# Mutating a minibinder against a surface-adhesin protein E-like domain

Target sequence: MKKILFSNIKSFYLLLLVWFSFDAQAAEWVKYGSDGNGDNFYVDIESIKINDNIVIFSGLRDLAQPEKNFGSLSGTGKFKVDCAEKRTMLLAYNFFSLNMGKGELITAIPIRVKEWFYPPKNSIGNKQIKFLCNFNKQT

Starting binder sequence: MKKITKEEIKEYVEENKDELVAMGSFHDDPLEGLAKVLMQIIKETGDANYQDVKDVLKEVFEK

In silico complex, binder last:
């Protein structure tokens, strides 16, 4: 009986590894804009959480060339968008060594100063707000 | 209201450089976007010249 349990425990560990792999699912990045530098901007649509006019989500900037300060090729951030006031706030940001949030985490930046940004018309920030707030209308 | 000098702005920007790089990473024009955010932050403690803020950001981030 204990021998059978230990054999099932080995199989159980393999199933747990598969379960953890599924629970650590890859983000579903949907592009919502690009800039003149060839950088692309994404939202992880699996991360979107909506409460009234407030949308919390993960975003990504994918770089055509390494970022000057950290040498990163991409970054991910946690954001809050206010669809009523049309403003966005960065909550945290991570710099990654490879494109699309891959490779090594170079550094993680907690955002201590929580300030609303009111994006200009036709900016990436405005496109972010439009994307998230159109997504919000379906709920 | 306290007038915020260019030197005080530079000290803040240098002390918080990594956070400001992160905050600028989602702007078309990171220097303009950061300047507007810094003006919002500074309004709580004093009066700062917008051109001084832009000049400091250029000095620190564009050599």
């Amino acid at each position: 009986m204990k021998k059978i349990l230990f054999s099932n425990i080995k199989s159980f560990y393999l199933l747990l590894l598969v379960w953890f792999s599924f629970d650590a699912q890859a983000a579903e990045w949907v592009k919502y804009g690009s800039d003149g530098n060839g950088d692309n901007f994404y939202v992880d649509i699996e991360s979107i959480k909506i409460n009234d006019n407030i949308v919390i989500f993960s975003g990504l900037r994918d770089l055509a060339q390494p970022e000057k300060n950290f040498g990163s090729l991409s970054g991910t951030g946690k954001f809050k968008v206010d669809c009523a006031e049309k403003r966005t706030m960065l909550l945290a940001y991570n710099f990654f060594s490879l494109n699309m949030g891959k490779g090594e985490l170079i550094t993680a930046i907690p955002i201590r100063v929580k300030e609303w940004f009111y994006p200009p018309k036709n900016s990436i920030g405005n496109k972010q707000i439009k994307f998230l707030c159109n997504f919000n209308k379906q709920t | 209201m306290k007038k915020i000098t260019k030197e005080e702005i530079k000290e803040y920007v240098e002390e918080n450089k990594d956070e400001l790089v992160a905050m600028g990473s989602f702007h078309d024009d990171p220097l303009e976007g950061l300047a507007k955010v810094l003006m919002q932050i500074i309004k709580e403690t004093g009066d700062a010249n917008y051109q001084d803020v832009k000049d400091v950001l250029k000095e620190v981030f564009e050599k």

The target is a surface-adhesin protein E-like domain-containing protein from unclassified Betaproteobacteria, possibly just one domain of it. The minibinder has 63 residues. All structures are predictions, and every verdict on binding is computed from them rather than measured.

Binder helix 1 lies on a largely aromatic surface, with Phe26 against target Phe41, Leu60, Arg61, Phe79 and Tyr93. The following loop reaches target Phe117, Ser123 and Ile124, and helix 2 runs past target Val113, Glu115 and Trp116. Each variant is built on the running best, initially the starting design.

## 1. Position 27

Mutating histidine 27 to methionine gives a far better predicted binder, which becomes the running best. Both side chains rest against target Phe117 from the loop after helix 1. With the partner unchanged, the gain may come from a flexible, nonpolar side chain fitting the ring better than a polar imidazole does.

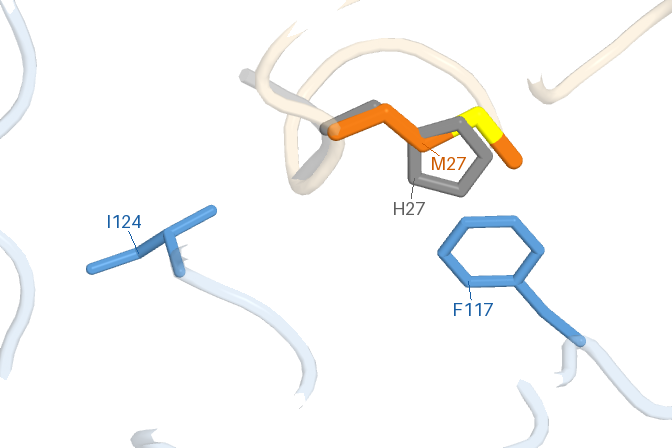
Histidine 27 (gray) to methionine (orange), with target Phe117 and Ile124 in blue. Each close-up shows one of several predicted models, with close polar atoms joined by dashes; the discussion ignores those that don't recur across predictions.

## 2. Positions 21 and 27

With valine 21 to isoleucine and methionine 27 to valine, the modelled interaction gets much weaker. Residue 21, in helix 1, still meets target Asn69 and Phe70, and residue 27 still meets Phe117. Binder Met23 also reaches that ring now, but Glu19 loses target Ile109 and Gln40 loses its hydrogen bond to the target Trp116 backbone. A short, branched valine may replace methionine poorly, although this variant cannot separate the mutations. Neither is kept.

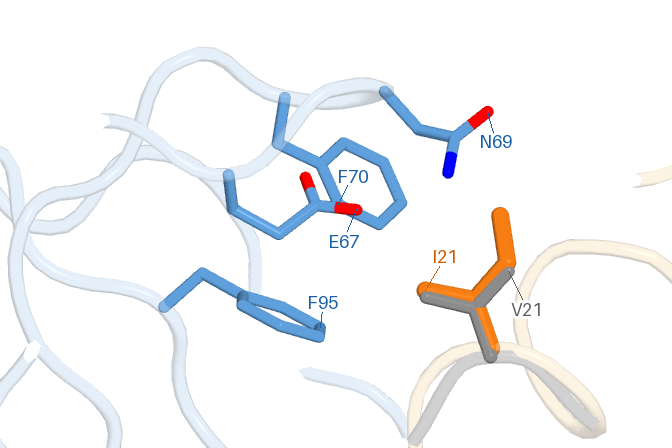
Valine 21 to isoleucine, with target Glu67, Asn69, Phe70 and Phe95.

## 3. Position 15

Glutamate 15 to leucine leaves predicted affinity about the same. Either side chain only grazes target Arg112 from helix 1, so there is probably little charge attraction to lose or nonpolar surface to bury. Glu15 stays.

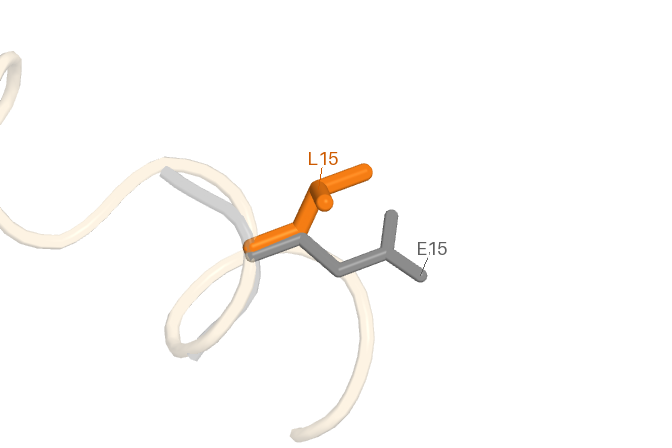
Glutamate 15 to leucine, with no target residue near enough to draw.

## 4. Position 17

Changing lysine 17 to leucine makes no appreciable difference to the modelled interaction. This helix 1 position loses its faint contact with target Asn69, while binder Asp18 and Met23 pick up target Ile109 and Val113, respectively. New contacts need not bring a net gain, and the running best keeps Lys17.

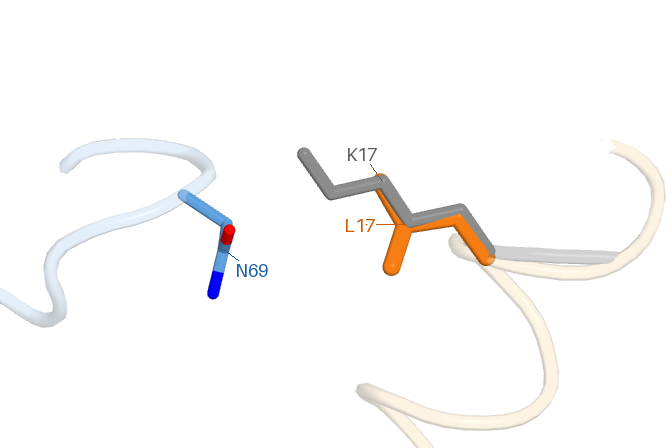
Lysine 17 to leucine, with target Asn69.

## 5. Positions 19, 25 and 27

Together, glutamate 19 to aspartate, serine 25 to lysine and methionine 27 to glutamine make a far poorer predicted binder. The variant cannot be placed reliably, so its contacts are unknown. In the running best, Glu19 forms a salt bridge with target Arg112, the Ser25 backbone hydrogen bonds to target Arg61, and Met27 lies on target Phe117. A shorter acid, a positive charge near arginine or a polar amide on the ring could each do harm. All are dropped.

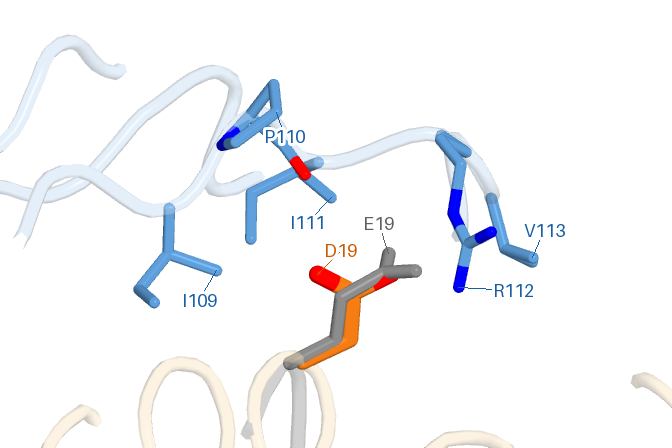
Glutamate 19 to aspartate, with the variant overlaid on the earlier pose beside target Ile109 through Val113.

## 6. Position 40

Glutamine 40 to leucine is expected to leave affinity essentially unchanged. From helix 2, glutamine hydrogen bonds to target Glu115 and the Trp116 backbone. Leucine gives up those bonds but stays against target Glu115 and Tyr118, while binder Ala22 loses target Phe95. The bonds therefore seem dispensable here. Gln40 is retained.

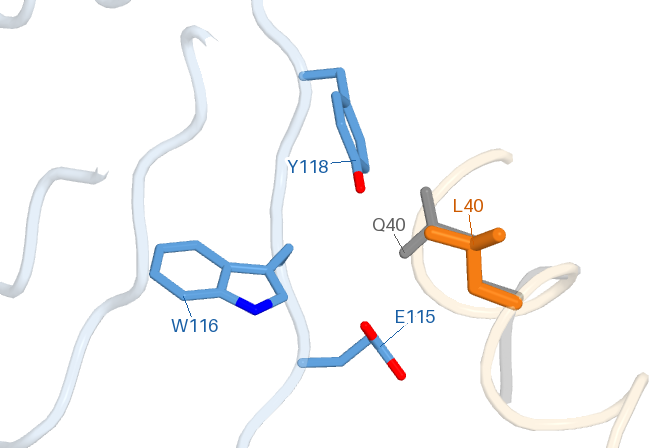
Glutamine 40 to leucine, with target Glu115, Trp116 and Tyr118.

## 7. Positions 25 and 37

Pairing serine 25 to glutamine with valine 37 to isoleucine makes the modelled interaction stronger. In helix 1, Gln25 keeps serine's backbone hydrogen bond to target Arg61 and its contact with Tyr93, then adds a side-chain bond to Arg61 and packing against Phe95. In helix 2, Ile37 meets target Glu115 and Phe117, as valine does. Glutamine's longer reach is a plausible cause, but isoleucine's extra bulk may also help. Both enter the running best.

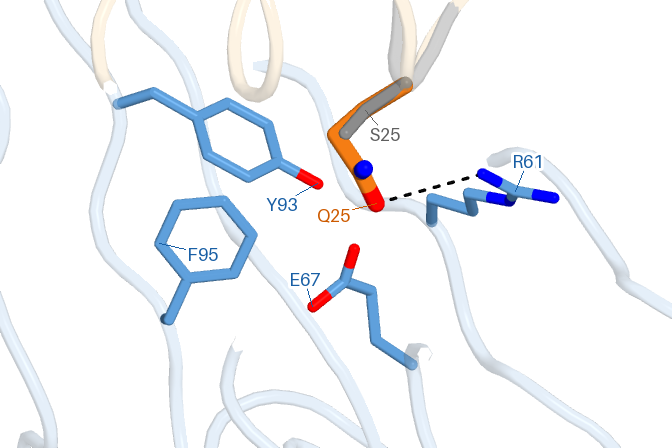
Serine 25 to glutamine, with target Arg61, Glu67, Tyr93 and Phe95.

## 8. Positions 28, 37 and 63

The combination of aspartate 28 to glutamine, isoleucine 37 to alanine and lysine 63 to histidine is expected to reduce affinity sharply. Loop residue 28 keeps target Ser123 but loses its packing and backbone hydrogen bond with Ile124. Ala37 no longer reaches target Glu115 or Phe117, and the terminal residue 63 loses a marginal contact with target Lys68. Binder Gln25 also loses its side-chain bond to target Arg61. The losses at 28 and 37 look most costly, though neither is isolated. The running best stands.

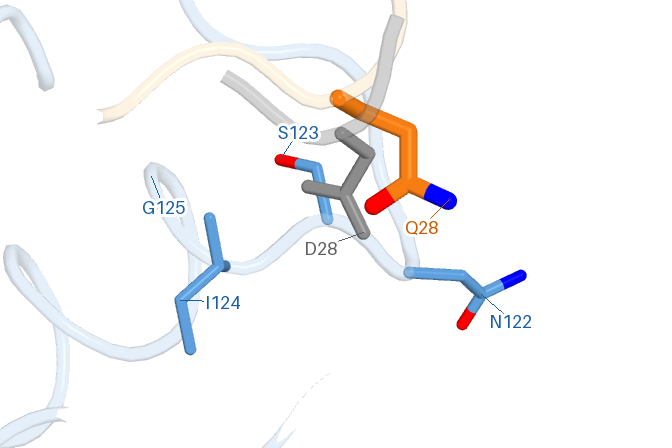
Aspartate 28 to glutamine, with target Asn122, Ser123, Ile124 and Gly125.

## 9. Position 19

On its own, glutamate 19 to aspartate yields a far poorer predicted binder. From helix 1, glutamate lies against target Ile109, Ile111 and Arg112, engaging the arginine through both a salt bridge and a hydrogen bond to its backbone. Aspartate has the same charge but is one methylene shorter, which may spoil that arrangement in this background. With no trustworthy placement for the variant, this remains a guess. Glu19 stays in the running best.

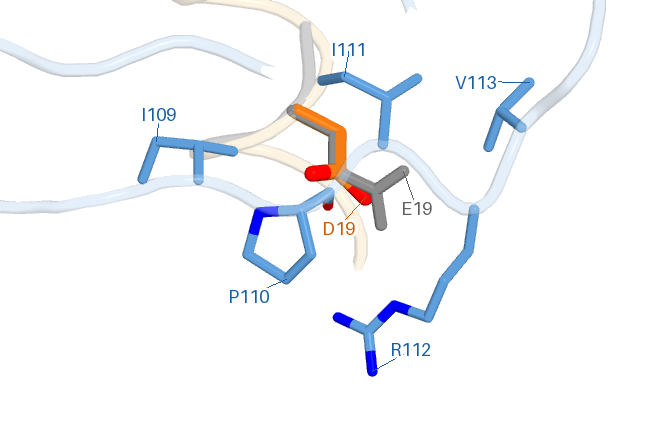
Glutamate 19 to aspartate, with the variant superimposed on the earlier pose beside target Ile109 through Val113.

## 10. Position 40

After glutamine 40 to arginine, the modelled interaction gets much weaker. The binder shifts, and residue 40 trades its hydrogen bonds with target Glu115 and Trp116 for a salt bridge to Glu46. Binder Phe26 loses target Phe41 and Leu60, and Gln25 loses its side-chain bond to target Arg61. The new charge pair apparently cannot offset the disruption along helix 1, and the mutation is discarded.

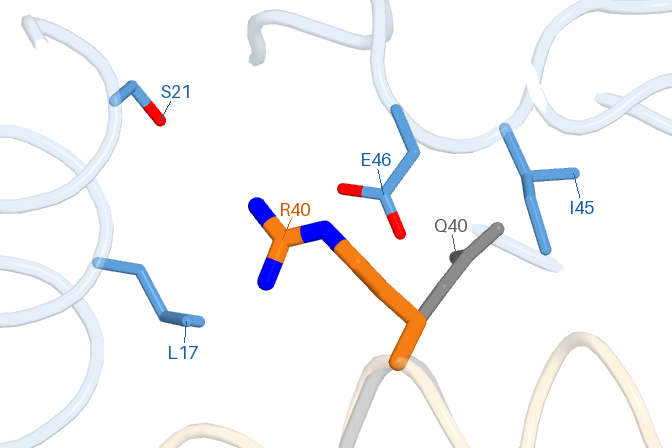
Glutamine 40 to arginine, with the old binder overlaid on the new pose near target Leu17, Ser21, Ile45 and Glu46.

## 11. Positions 25 and 37

Glutamine 25 to threonine with isoleucine 37 to valine is expected to reduce affinity. Thr25 keeps the backbone bond to target Arg61 and the contact with Phe95, but lacks the side-chain bond and the packing against Tyr93. Val37 has the same partners as isoleucine. The contacts point toward threonine's short reach, without excluding a cost at 37. Gln25 and Ile37 remain.

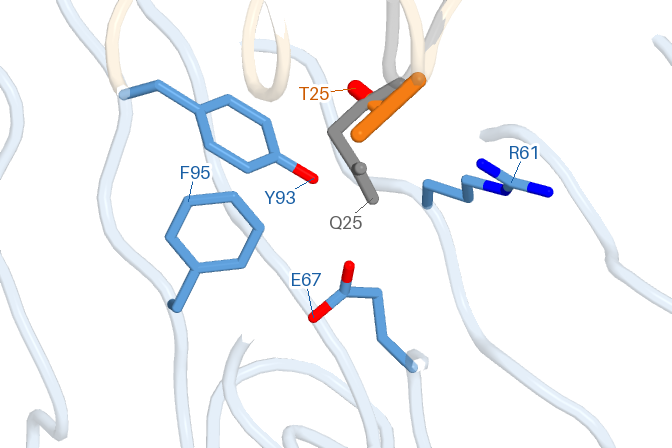
Glutamine 25 to threonine, with target Arg61, Glu67, Tyr93 and Phe95.

## 12. Positions 19, 36 and 44

The variant carrying glutamate 19 to aspartate, lysine 36 to serine and glutamate 44 to lysine is a better predicted binder, and becomes the running best. In helix 2, Lys44 forms a salt bridge with target Glu115, whereas Glu44 offers a like charge and no stable contact. Residue 36 has no lasting partner in either form. Asp19 gives up target Ile109 and the Arg112 salt bridge, but sits against Ile111 and Val113 and hydrogen bonds to the backbone of Arg112 and Val113.

Elsewhere, binder Asn16 gains target Val113, Gln25 gains a hydrogen bond to target Glu67, and Asp18 moves from target Phe70 to Ile109. Binder Gln40 loses its bond to target Glu115, and Ile41 loses target Val113. Since Asp19 alone is so damaging in variant 9, its companions evidently compensate, most plausibly through the new charge pair at 44.

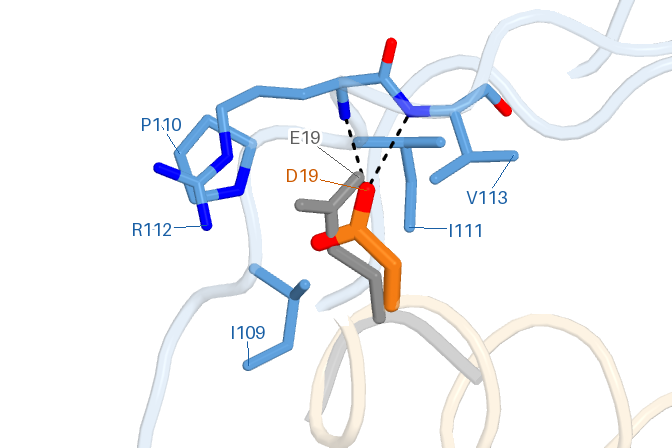
Glutamate 19 to aspartate, with target Ile109, Pro110, Ile111, Arg112 and Val113.

## 13. Position 40

On the new running best, glutamine 40 to arginine gives a comparable predicted binder. Arginine keeps target Tyr118 and exchanges the bond to the Trp116 backbone for a salt bridge with Glu115, apparently an even trade. The contrast with variant 10 shows how much a mutation's effect can depend on the surrounding sequence. Gln40 stays.

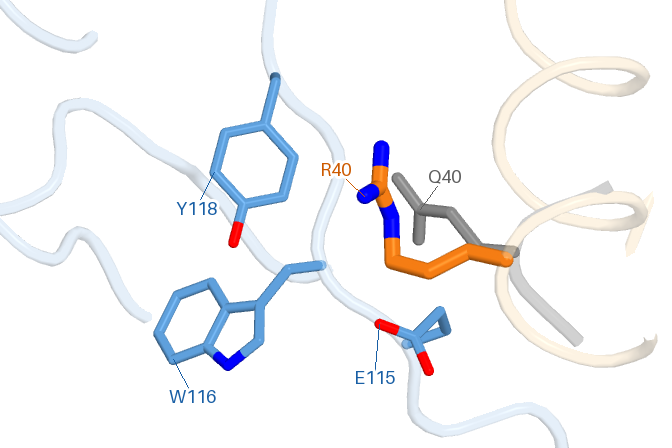
Glutamine 40 to arginine, with target Glu115, Trp116 and Tyr118.

## 14. Positions 21 and 49

With valine 21 to isoleucine and asparagine 49 to aspartate, the modelled interaction holds roughly steady. Ile21 touches the same target Asn69 and Phe70, and loop residue 49 has no consistent target contact before or after. This tolerance suggests that Val27 is the larger problem in variant 2, although the backgrounds differ. Neither mutation is carried forward.

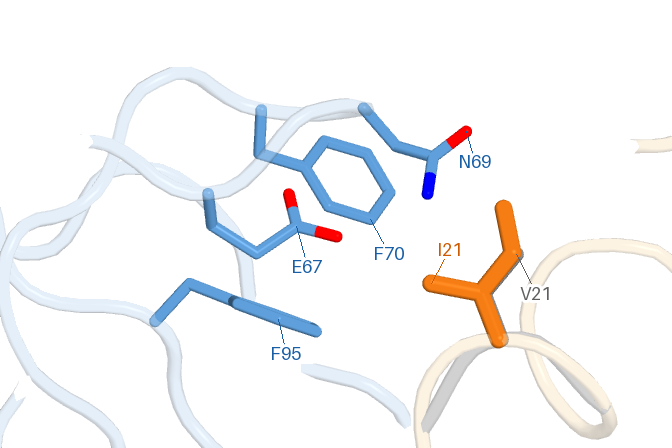
Valine 21 to isoleucine, with target Glu67, Asn69, Phe70 and Phe95.

## 15. Positions 18, 22 and 40

Aspartate 18 to glutamate, alanine 22 to phenylalanine and glutamine 40 to leucine are jointly expected to reduce affinity greatly. No dependable binding arrangement emerges. In the running best, Asp18 touches target Ile109, and Ala22 tucks its methyl group against target Tyr93, Phe95 and Ile109. A phenyl ring may be too large for that spot on helix 1. Leu40 is tolerated in variant 6, but no single mutation can be blamed here, and none is kept.

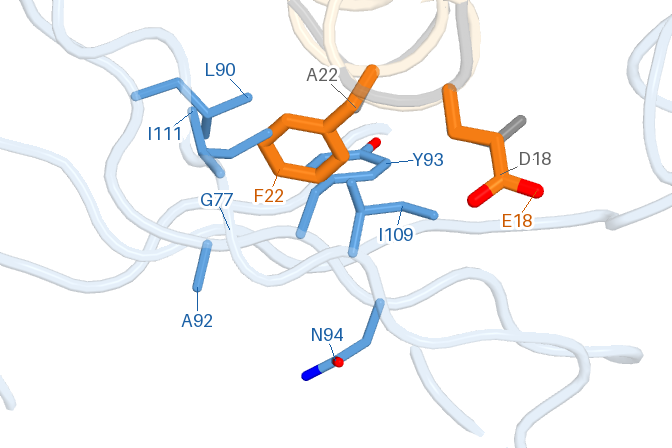
Alanine 22 to phenylalanine and aspartate 18 to glutamate, overlaid on the earlier pose with target residues including Leu90, Tyr93, Ile109 and Ile111.

## 16. Position 23

Methionine 23 to glutamate makes the modelled interaction weaker. This helix 1 residue switches from target Val113 to Leu90, while binder Gln25 loses its bond to target Glu67 and Asp18 regains target Phe70. A carboxylate beside nonpolar side chains probably sheds water without finding a compensating partner. Met23 is retained.

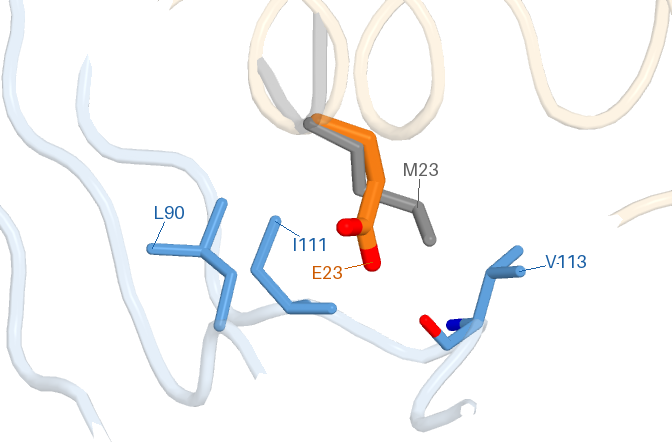
Methionine 23 to glutamate, with target Leu90, Ile111 and Val113.

## 17. Positions 16, 25 and 40

Combining asparagine 16 to serine, glutamine 25 to threonine and glutamine 40 to arginine produces a poorer predicted binder. In helix 1, Asn16 rests on target Val113, whereas serine only brushes it and Arg112. Thr25 lacks glutamine's side-chain bonds to target Arg61 and Glu67 and its contact with Tyr93. Arg40 pairs with target Glu115, as in the neutral variant 13, so the shorter side chains at 16 and 25 are the likelier causes. The running best is unchanged.

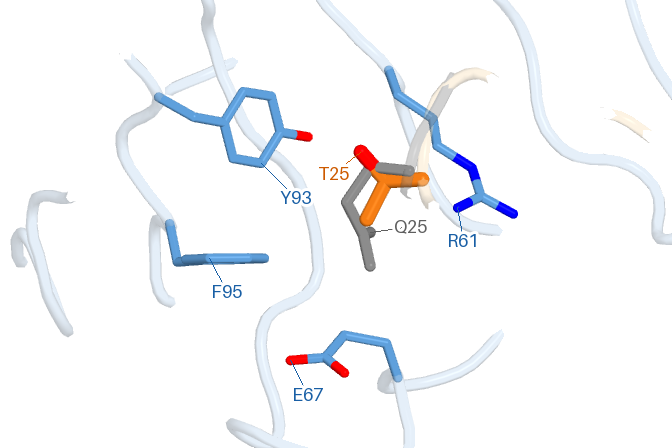
Glutamine 25 to threonine, with target Arg61, Glu67, Tyr93 and Phe95.

## The final design and the target's preferences

The best design overall is variant 12: MKKITKEEIKEYVEENKDDLVAMGQFMDDPLEGLASILMQIIKKTGDANYQDVKDVLKEVFEK

It differs from the start at Asp19, Gln25, Met27, Ser36, Ile37 and Lys44. It is a far better predicted binder, with a confidently modelled interface.

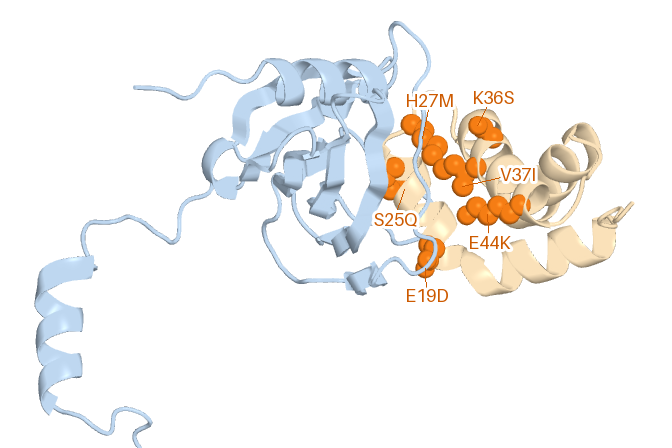
The whole final complex, with the target pale blue, the binder pale orange and side chains that differ from the start as orange spheres.

The predictions favor a nonpolar center. Binder Phe26 sits among target Phe41, Leu60, Arg61, Phe79 and Tyr93, though no variant tests it. Around it, they favor methionine at 27 against target Phe117, the only gain traced to a single mutation, along with a nonpolar residue at 23 and probably a small one at 22. Isoleucine at 37 appears to suit the surface at target Glu115 and Phe117.

Around that center, the predictions favor polar groups with suitable reach: glutamine at 25 for target Arg61 and Glu67, aspartate at 28 for the target Ile124 backbone, and lysine at 44 opposite target Glu115. The evidence for each comes from combined mutations. An acid at 19 engages the target backbone around Arg112, but aspartate is favored only alongside Ser36 and Lys44.

The substitutions tried at binder positions 15, 17, 21, 40 and 49 offer no predicted gain, and arginine at 40 ranges from neutral to very harmful with the background. The predictions argue against glutamate at 23 and, less directly, against bulk at 22, threonine or lysine at 25, valine or glutamine at 27, glutamine at 28 and alanine at 37.